# Mutations in a minibinder against a winged helix-turn-helix protein

The target is a winged helix-turn-helix domain-containing protein from Bacillales.

Target sequence: EEQLVIGDLTLQQAYMEVIVNDKTMMLPNKEFQLLFLLATNKKQILTREHLIEKISGFDYEGDERTVDVHIKRLRQRLAQLHSNVTIKTVRGQGYNV

Starting minibinder: SLERVAKAAFNSANYTPEEAQAIIAKSGDEGAIMEFKAKIGKHAIRFLKKNGVSLKEMLKYVESEKDKDPTMKLIYETLLAALAQ

The two are predicted to dock like this:
């Protein structure tokens, strides 16, 4: 099972789980994969187009929510977990962590 | 745990149970609701197969929990909807 640590987050891919300290939250798969992709490319700005391309394979049934909507929801989940990790918007370019 | 697996299988369809319940609550179309549940259930069955978890055992588990937990009830309904296809 693939696991990744970034800041105070542990990302466990098997069940789409994010762990902060002793709290665990299971994310919808597309949100999880987006966070995992940003974390794998830590500090690199990933364009919306790149993010769409990489996560589109998880949309078997036509999930029409945009990358921006998924980012908004991810920020809410990180805030709920009290994580010190911030997803940054780089105006005109995309997102990074 | 079978609870953790059930929830992961559901979430593999890109919705949490809470989000799915909200979508269902806004719909007045029983046919559309069943179609939505079936789509989620198909993702869940795919996830169970990929992770080597028996569909029969999962159905038995979520059925036993459905009256205790609205999330398990929804998961059960999505699996049944998918199997009715």
């Amino acid at each position: 099972e693939e696991q990744l640590v970034i800041g105070d987050l542990t990302l466990q891919q098997a069940y789409m789980e994010v762990i902060v300290n002793d709290k665990t939250m299971m994310l919808p798969n597309k949100e999880f994969q987006l966070l995992f992709l940003l974390a794998t490319n830590k500090k690199q700005i990933l364009t919306r187009e790149h993010l769409i391309e990489k996560i589109s394979g998880f949309d078997y049934e036509g999930d029409e929510r945009t990358v921006d909507v998924h980012i908004k929801r991810l920020r809410q989940r990180l805030a709920q977990l009290h994580s010190n990790v911030t997803i940054k918007t780089v105006r005109g370019q995309g997102y990074n962590v | 745990s079978l609870e953790r697996v059930a929830k992961a299988a559901f979430n593999s369809a890109n919705y949490t149970p809470e989000e799915a319940q909200a979508i269902i609550a806004k719909s007045g179309d029983e046919g559309a609701i069943m179609e939505f549940k079936a789509k989620i259930g198909k993702h869940a069955i795919r996830f169970l197969k990929k992770n080597g978890v028996s569909l029969k055992e999962m159905l038995k588990y979520v059925e036993s929990e459905k009256d205790k937990d609205p999330t398990m009830k929804l998961i059960y309904e999505t699996l049944l909807a998918a199997l009715a296809q």

All structures and binding effects described here come from computation, not measurement.

## N14Q

N14Q, in the loop after the binder's first helix, is strongly disfavored by the calculation. Asn14 packs against target Lys30 and hydrogen-bonds to the backbone of Lys30 and Phe58, while its own backbone bonds to target Arg65. The variant yields no reliable binding geometry. Glutamine offers the same amide, but its extra methylene probably carries that group past its partners.

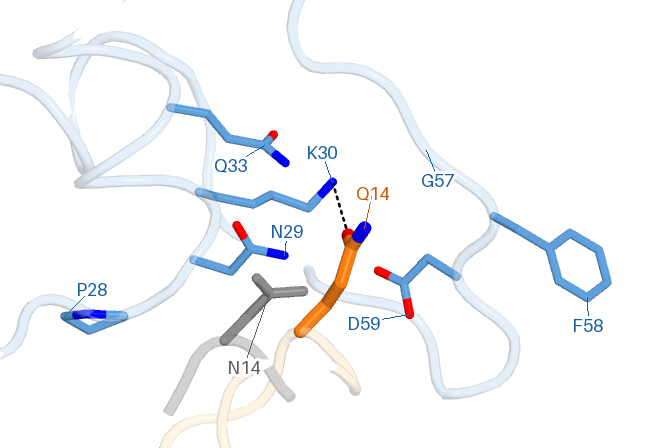
N14Q near target Asn29, Lys30 and Phe58, with the old side chain in gray, the new one in orange and target residues in blue. Only one of the repeated predictions is pictured each time, with dashes for its possible hydrogen bonds; the discussion ignores those that don't recur across predictions.

## R4A

The first-helix mutation R4A ranks far lower than the parent sequence. Arg4 lies against target Tyr15 and forms a salt bridge with target Glu17. Alanine has neither the reach nor the charge for these roles, which may be why the variant cannot be placed with confidence.

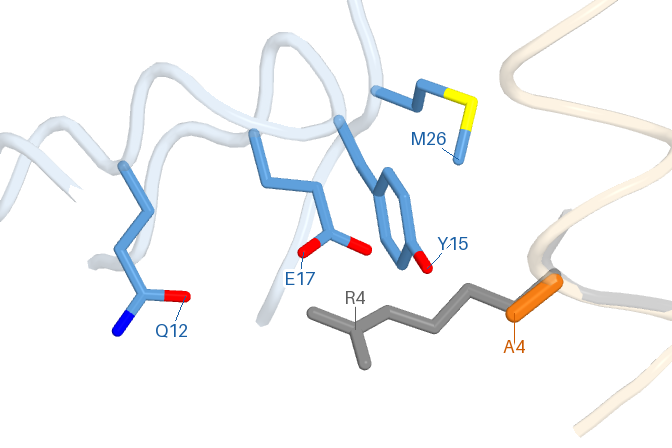
R4A laid onto the parent's pose, near target Tyr15, Glu17 and Met26.

## E19K

Reversing a charge in the second helix with E19K is predicted to destabilize the complex. Glu19, although close to the like-charged target Glu31, forms salt bridges with target Arg65, Arg73 and Arg77. Lys19 instead hydrogen-bonds to the backbone of target Gly62. The binder shifts, its first helix gaining contacts with target Gln12, Tyr15 and Met16 but losing some with Met26 and Leu27. Forfeiting the salt bridges is the likely cost.

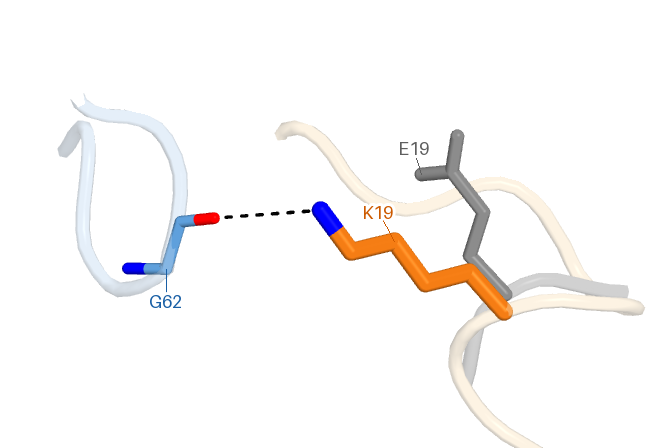
E19K near target Gly62, with the old binder laid onto the new pose.

## E35K

E35K, a charge reversal in the third helix, is superior by the score and enters the parent sequence. Neither Glu35 nor Lys35 touches the target consistently, so direct contacts do not explain the gain. Longer-range electrostatics or an effect within the binder may contribute.

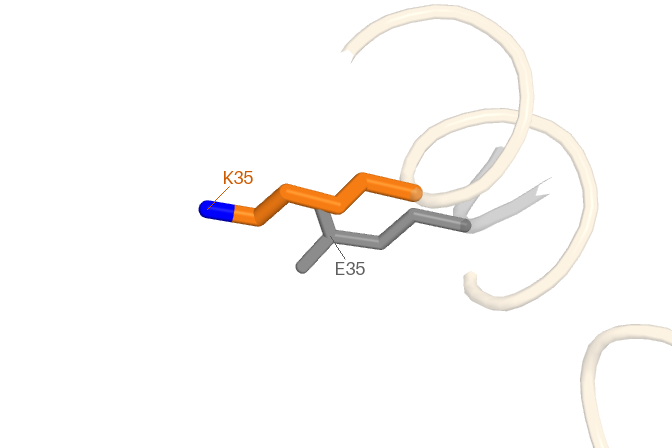
E35K, with no target residue close enough to be drawn.

## E19R

With E19R, the design ranks far lower than the parent sequence, which now carries Lys35. There, Glu19 packs against target Arg73 and pairs with Arg73 and Arg77. Arg19 finds no lasting partner, and the binder again shifts, giving up contacts with target Met26 and Leu27. A cation seems poorly suited to a site already rich in arginine.

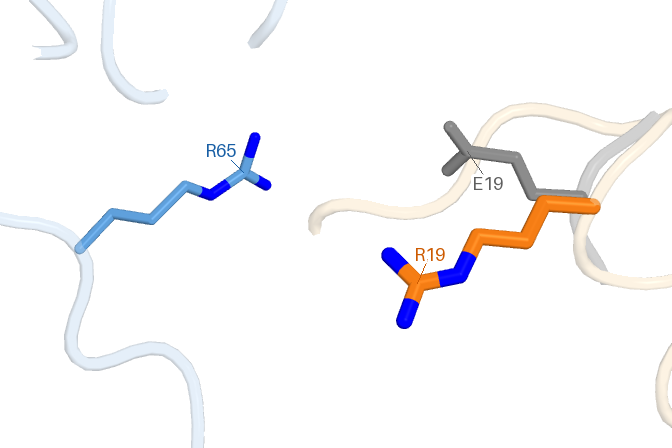
E19R near target Arg65, with the old binder laid onto the new pose.

## F47W

The calculation favors F47W, in the third helix, and the mutation joins E35K in the parent sequence. Phe47 touches target Tyr15 and Met16, whereas Trp47 rests only on Tyr15, against which binder Val5 now also packs. The broader indole ring may complete a better nonpolar enclosure of this tyrosine, outweighing the lost methionine contact.

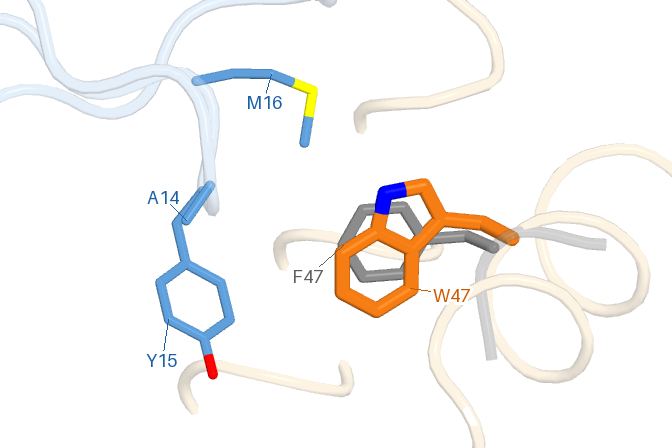
F47W beside target Ala14, Tyr15 and Met16.

## A8L

A8L, in the first helix, is far inferior by the score. Ala8 nestles against target Tyr15 and Met26, and with leucine in its place no dependable model of the complex emerges. Both residues are nonpolar, so size is the probable obstacle: a space that suits a methyl group may not admit a branched chain.

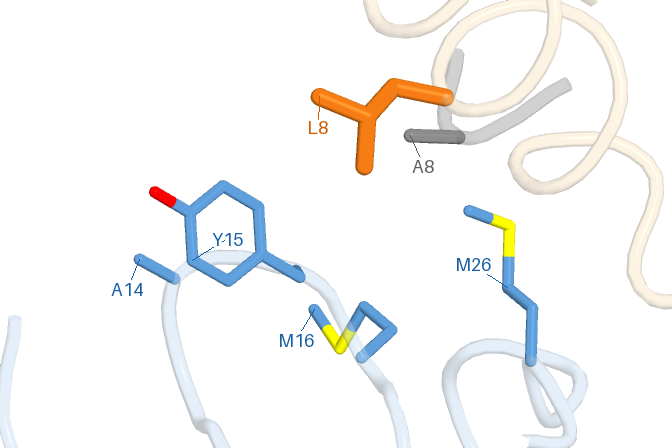
A8L among target Ala14, Tyr15, Met16 and Met26.

## S12T

The calculation strongly disfavors S12T, near the end of the first helix. Ser12 only grazes target Met16, Asn29 and Phe58. Thr12 packs against Met16, but binder Lys39 and His43 lose their hydrogen bonds to the backbone of target Gly62 and Tyr60, respectively. The added methyl may act as a wedge, creating a local contact at the expense of more distant ones.

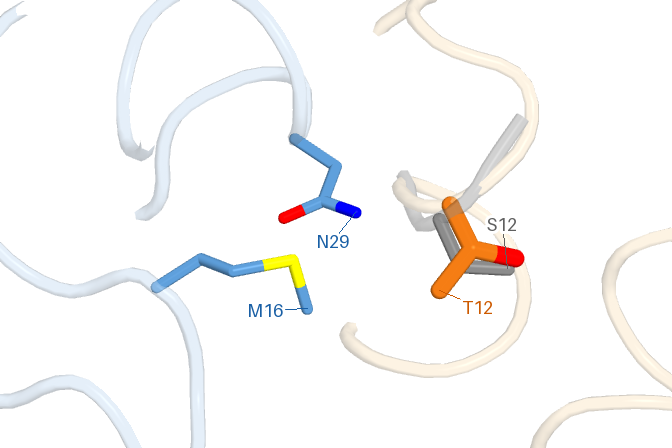
S12T beside target Met16 and Asn29.

## E19Y

Placing an aromatic ring in the second helix with E19Y is predicted to destabilize the complex greatly. The binding geometry becomes uncertain. Tyrosine can in principle stack against arginine, but it cannot reproduce the salt bridges from Glu19 to target Arg73 and Arg77, which suggests that these residues need an anionic partner.

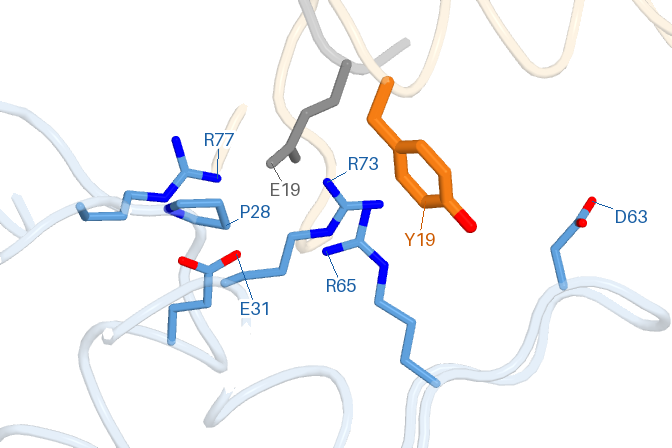
E19Y near target Glu31, Arg65, Arg73 and Arg77.

## R46G

R46G, in the third helix, ranks much lower than the parent sequence. Arg46 lies against target Tyr60, while Gly46 makes no sustained contact, and the hydrogen bond from binder His43 to the Tyr60 backbone also disappears. Glycine removes the packing surface and tends to loosen helices, and either effect could contribute.

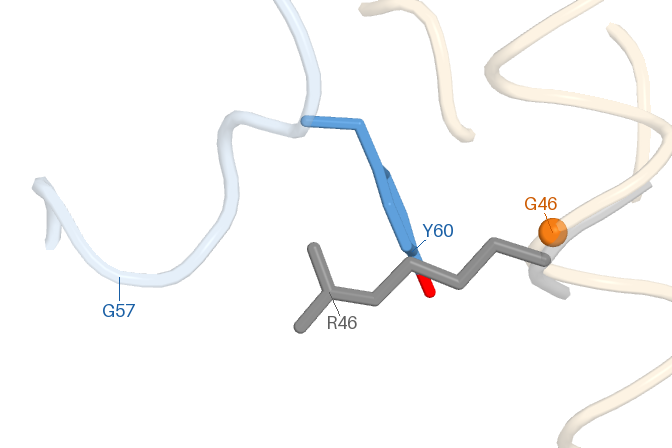
R46G near target Gly57 and Tyr60.

## Y15V

Y15V, in the binder's loop, is heavily disfavored by the calculation. Binder Tyr15 packs against target Arg65, but Val15 contacts target Tyr60 instead. Binder Ala13 and Phe36 also engage Tyr60, and binder Asn14 meets target Asp59. Meanwhile, Asn14 loses its bond to target Phe58, Lys39 its bond to target Gly62, and Lys42 its packing on target Glu61. The new contacts appear to be a poor exchange for the arrangement that tyrosine supports.

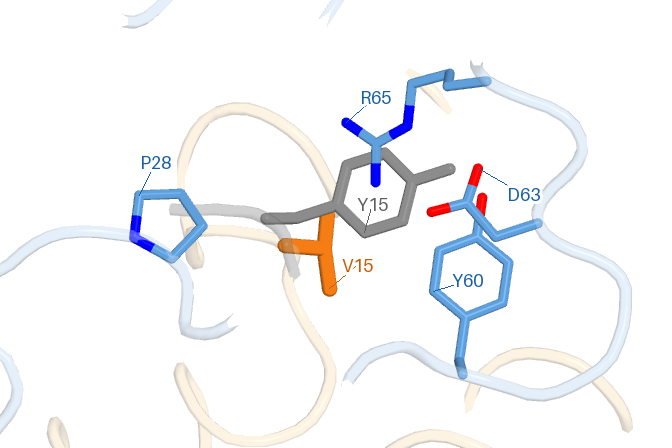
Y15V near target Pro28, Tyr60, Asp63 and Arg65.

## Y15F

Y15F, which removes only the hydroxyl from the same loop residue, is far inferior by the score. Phe15 still packs against target Arg65, and binder Glu19 gains a salt bridge to that arginine. However, binder Lys39, Lys42 and His43 lose interactions with target Gly62, Glu61 and Tyr60, respectively. A ring alone is evidently insufficient. The hydroxyl may help organize this region, although the contacts do not show how.

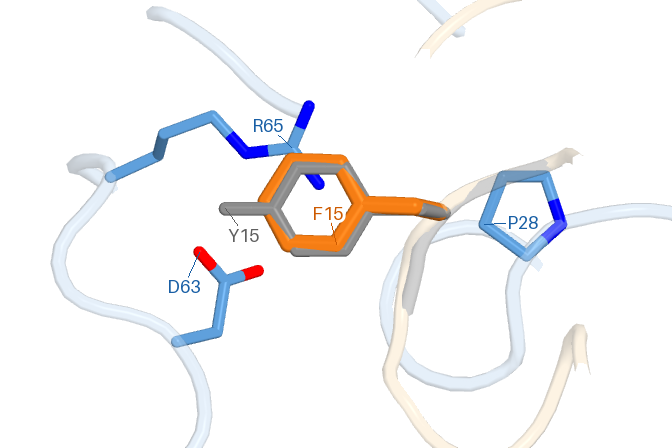
Y15F near target Pro28, Asp63 and Arg65.

## A8M

For A8M, in the first helix, the predicted result is a large destabilization of the complex. The fit of Ala8 against target Tyr15 and Met26 gives way to an unreliable model. Methionine is unbranched and more flexible than leucine, so the similar outcomes point to a limit on volume rather than shape.

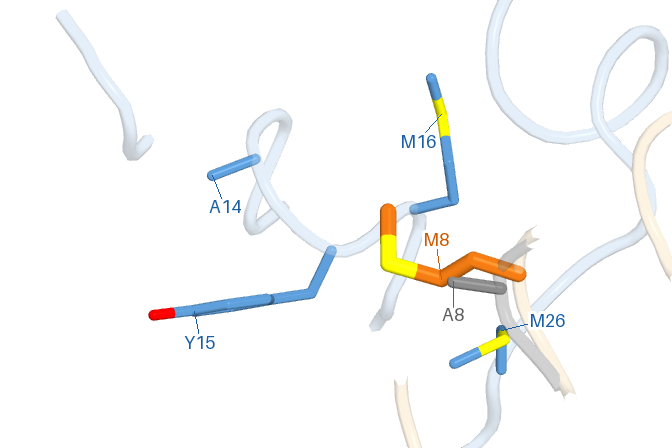
A8M among target Ala14, Tyr15, Met16 and Met26.

## R4H

The first-helix variant R4H ranks far lower than the parent sequence. His4 keeps the packing against target Tyr15 and adds contact with target Met26, but the salt bridge to target Glu17 becomes a hydrogen bond. Histidine is shorter than arginine and mostly uncharged at neutral pH, so the missing ion pair plausibly outweighs the extra packing.

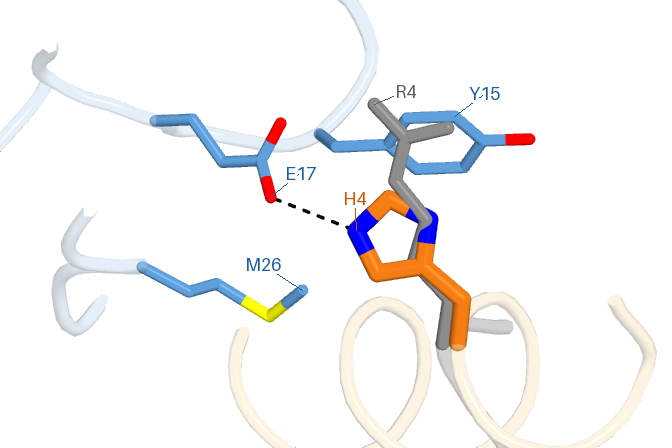
R4H beside target Tyr15, Glu17 and Met26.

## N11P

N11P, late in the first helix, is sharply disfavored by the calculation. Asn11 packs along target Met26, Leu27 and Pro28, hydrogen-bonds to the backbone of Met26 and Leu27, and shares a backbone-to-backbone hydrogen bond with target Asn29. The proline variant has no well-defined placement. Lacking a backbone NH and constrained by its ring, proline probably distorts the helix where it meets the target.

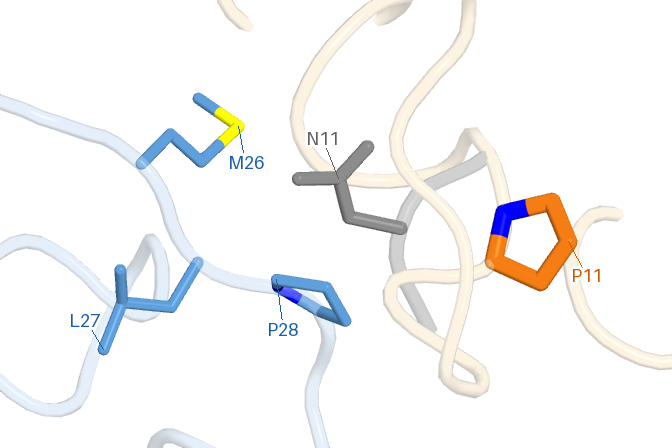
N11P laid onto the parent's pose, beside target Met26, Leu27 and Pro28.

## K42Y

By the score, the third-helix mutation K42Y is greatly inferior. Lys42 packs against target Glu61, whereas Tyr42 has no persistent contact with the target. Binder Lys39 also lets go of target Glu61 and Gly62, and His43 loses its bond to the target's Tyr60 backbone. A flexible, positive side chain seems to suit this acidic loop better than a rigid, neutral ring.

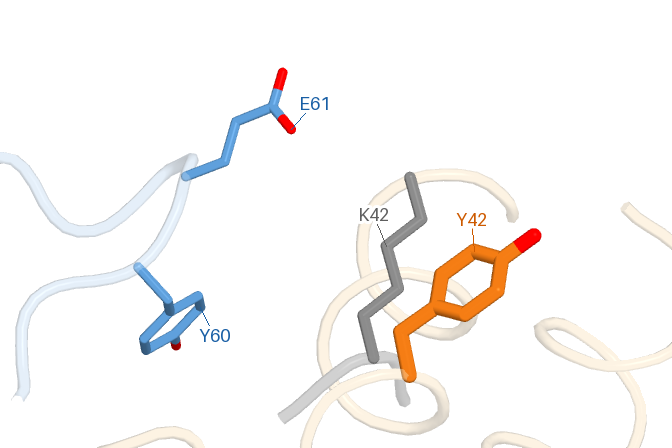
K42Y near target Tyr60 and Glu61.

## E19Q

E19Q, in the second helix, is predicted to destabilize the complex severely, and the binder's position on the target becomes uncertain. Glutamine nearly matches glutamate in size and can still form hydrogen bonds, but it cannot form salt bridges with target Arg73 and Arg77. Of the variants at this position, it argues most clearly that the negative charge itself matters.

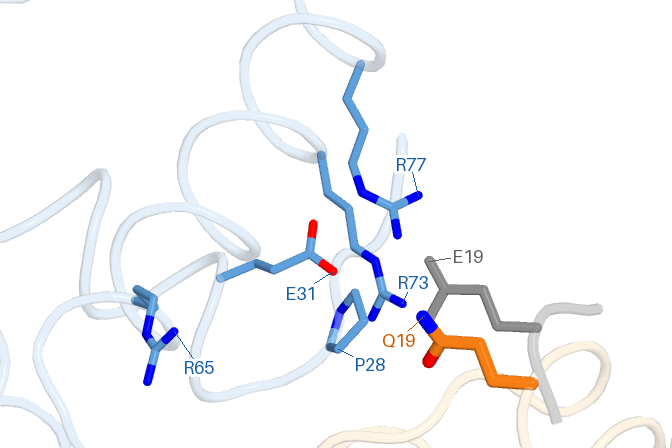
E19Q near target Glu31, Arg65, Arg73 and Arg77.

## R4W

The calculation weighs heavily against R4W, in the first helix, and offers no trustworthy arrangement of the complex. Tryptophan has ample surface to replace the packing of Arg4 on target Tyr15, but no charge to pair with target Glu17. Its bulk may interfere, though the feature it shares with alanine and histidine is the lack of a long, cationic side chain.

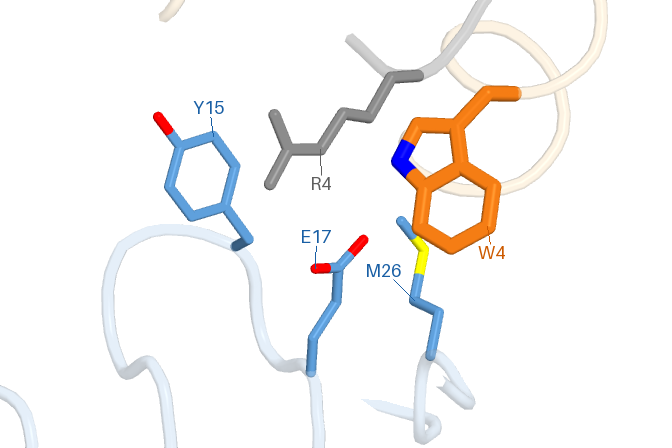
R4W near target Tyr15, Glu17 and Met26.

## N11Y

N11Y, in the first helix, ranks higher than the parent sequence and is retained. Tyr11 gives up the hydrogen bonds that asparagine makes to the backbone of target Met26 and Leu27. It preserves the packing on Met26, Leu27 and Pro28, as well as the main-chain bond with target Asn29. An aromatic ring plausibly covers this nonpolar stretch well enough to more than repay the lost bonds.

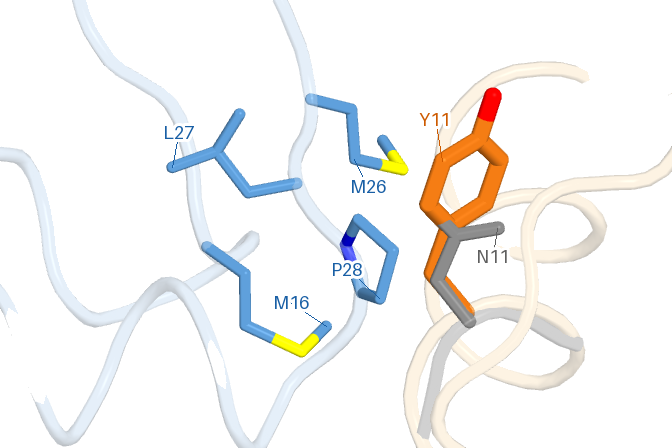
N11Y beside target Met16, Met26, Leu27 and Pro28.

## The resulting design

The best design combines E35K, F47W and N11Y. It ranks far higher than the starting minibinder, and its interface is predicted with confidence.

Final sequence: SLERVAKAAFYSANYTPEEAQAIIAKSGDEGAIMKFKAKIGKHAIRWLKKNGVSLKEMLKYVESEKDKDPTMKLIYETLLAALAQ

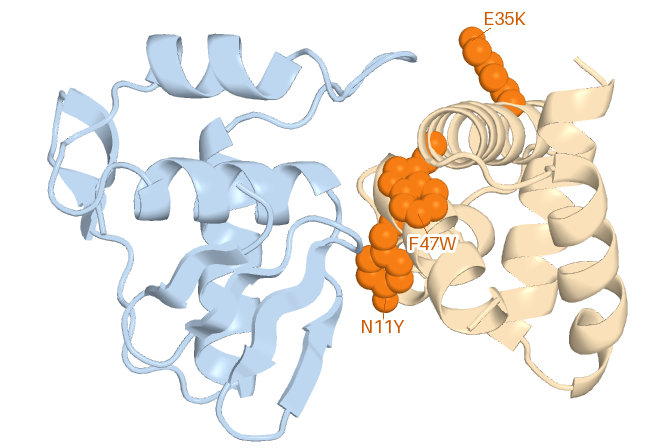
The final complex, with the target in pale blue, the binder in pale orange and the side chains that differ from the start as orange spheres.

## What the predictions favor against this target

Around target Tyr15 and the Met26–Pro28 stretch, the predictions favor nonpolar packing with closely matched sizes. Large aromatics suit binder positions 11 and 47, with Val5 and Lys7 adding contacts, while positions 8 and 12 are best left as the small alanine and serine. Proline is to be avoided at position 11.

Charge pairing is favored at separate sites: binder Arg4 for target Glu17, and binder Glu19 for target Arg73 and Arg77. Every tested replacement at these positions ranks lower, even those that remain polar. Lysine is preferred over glutamate at position 35, for reasons the contacts leave open.

The binder's loop calls for precise chemistry, with asparagine at position 14 to reach the target's backbone and tyrosine, hydroxyl included, at position 15 against target Arg65. Finally, binder Lys39, Lys42, His43 and Arg46 hold the target's Tyr60–Gly62 loop. Several disfavored variants loosen this hold, some from a distance, so the predictions favor preserving these polar and basic side chains and judging any new contact by what it displaces elsewhere.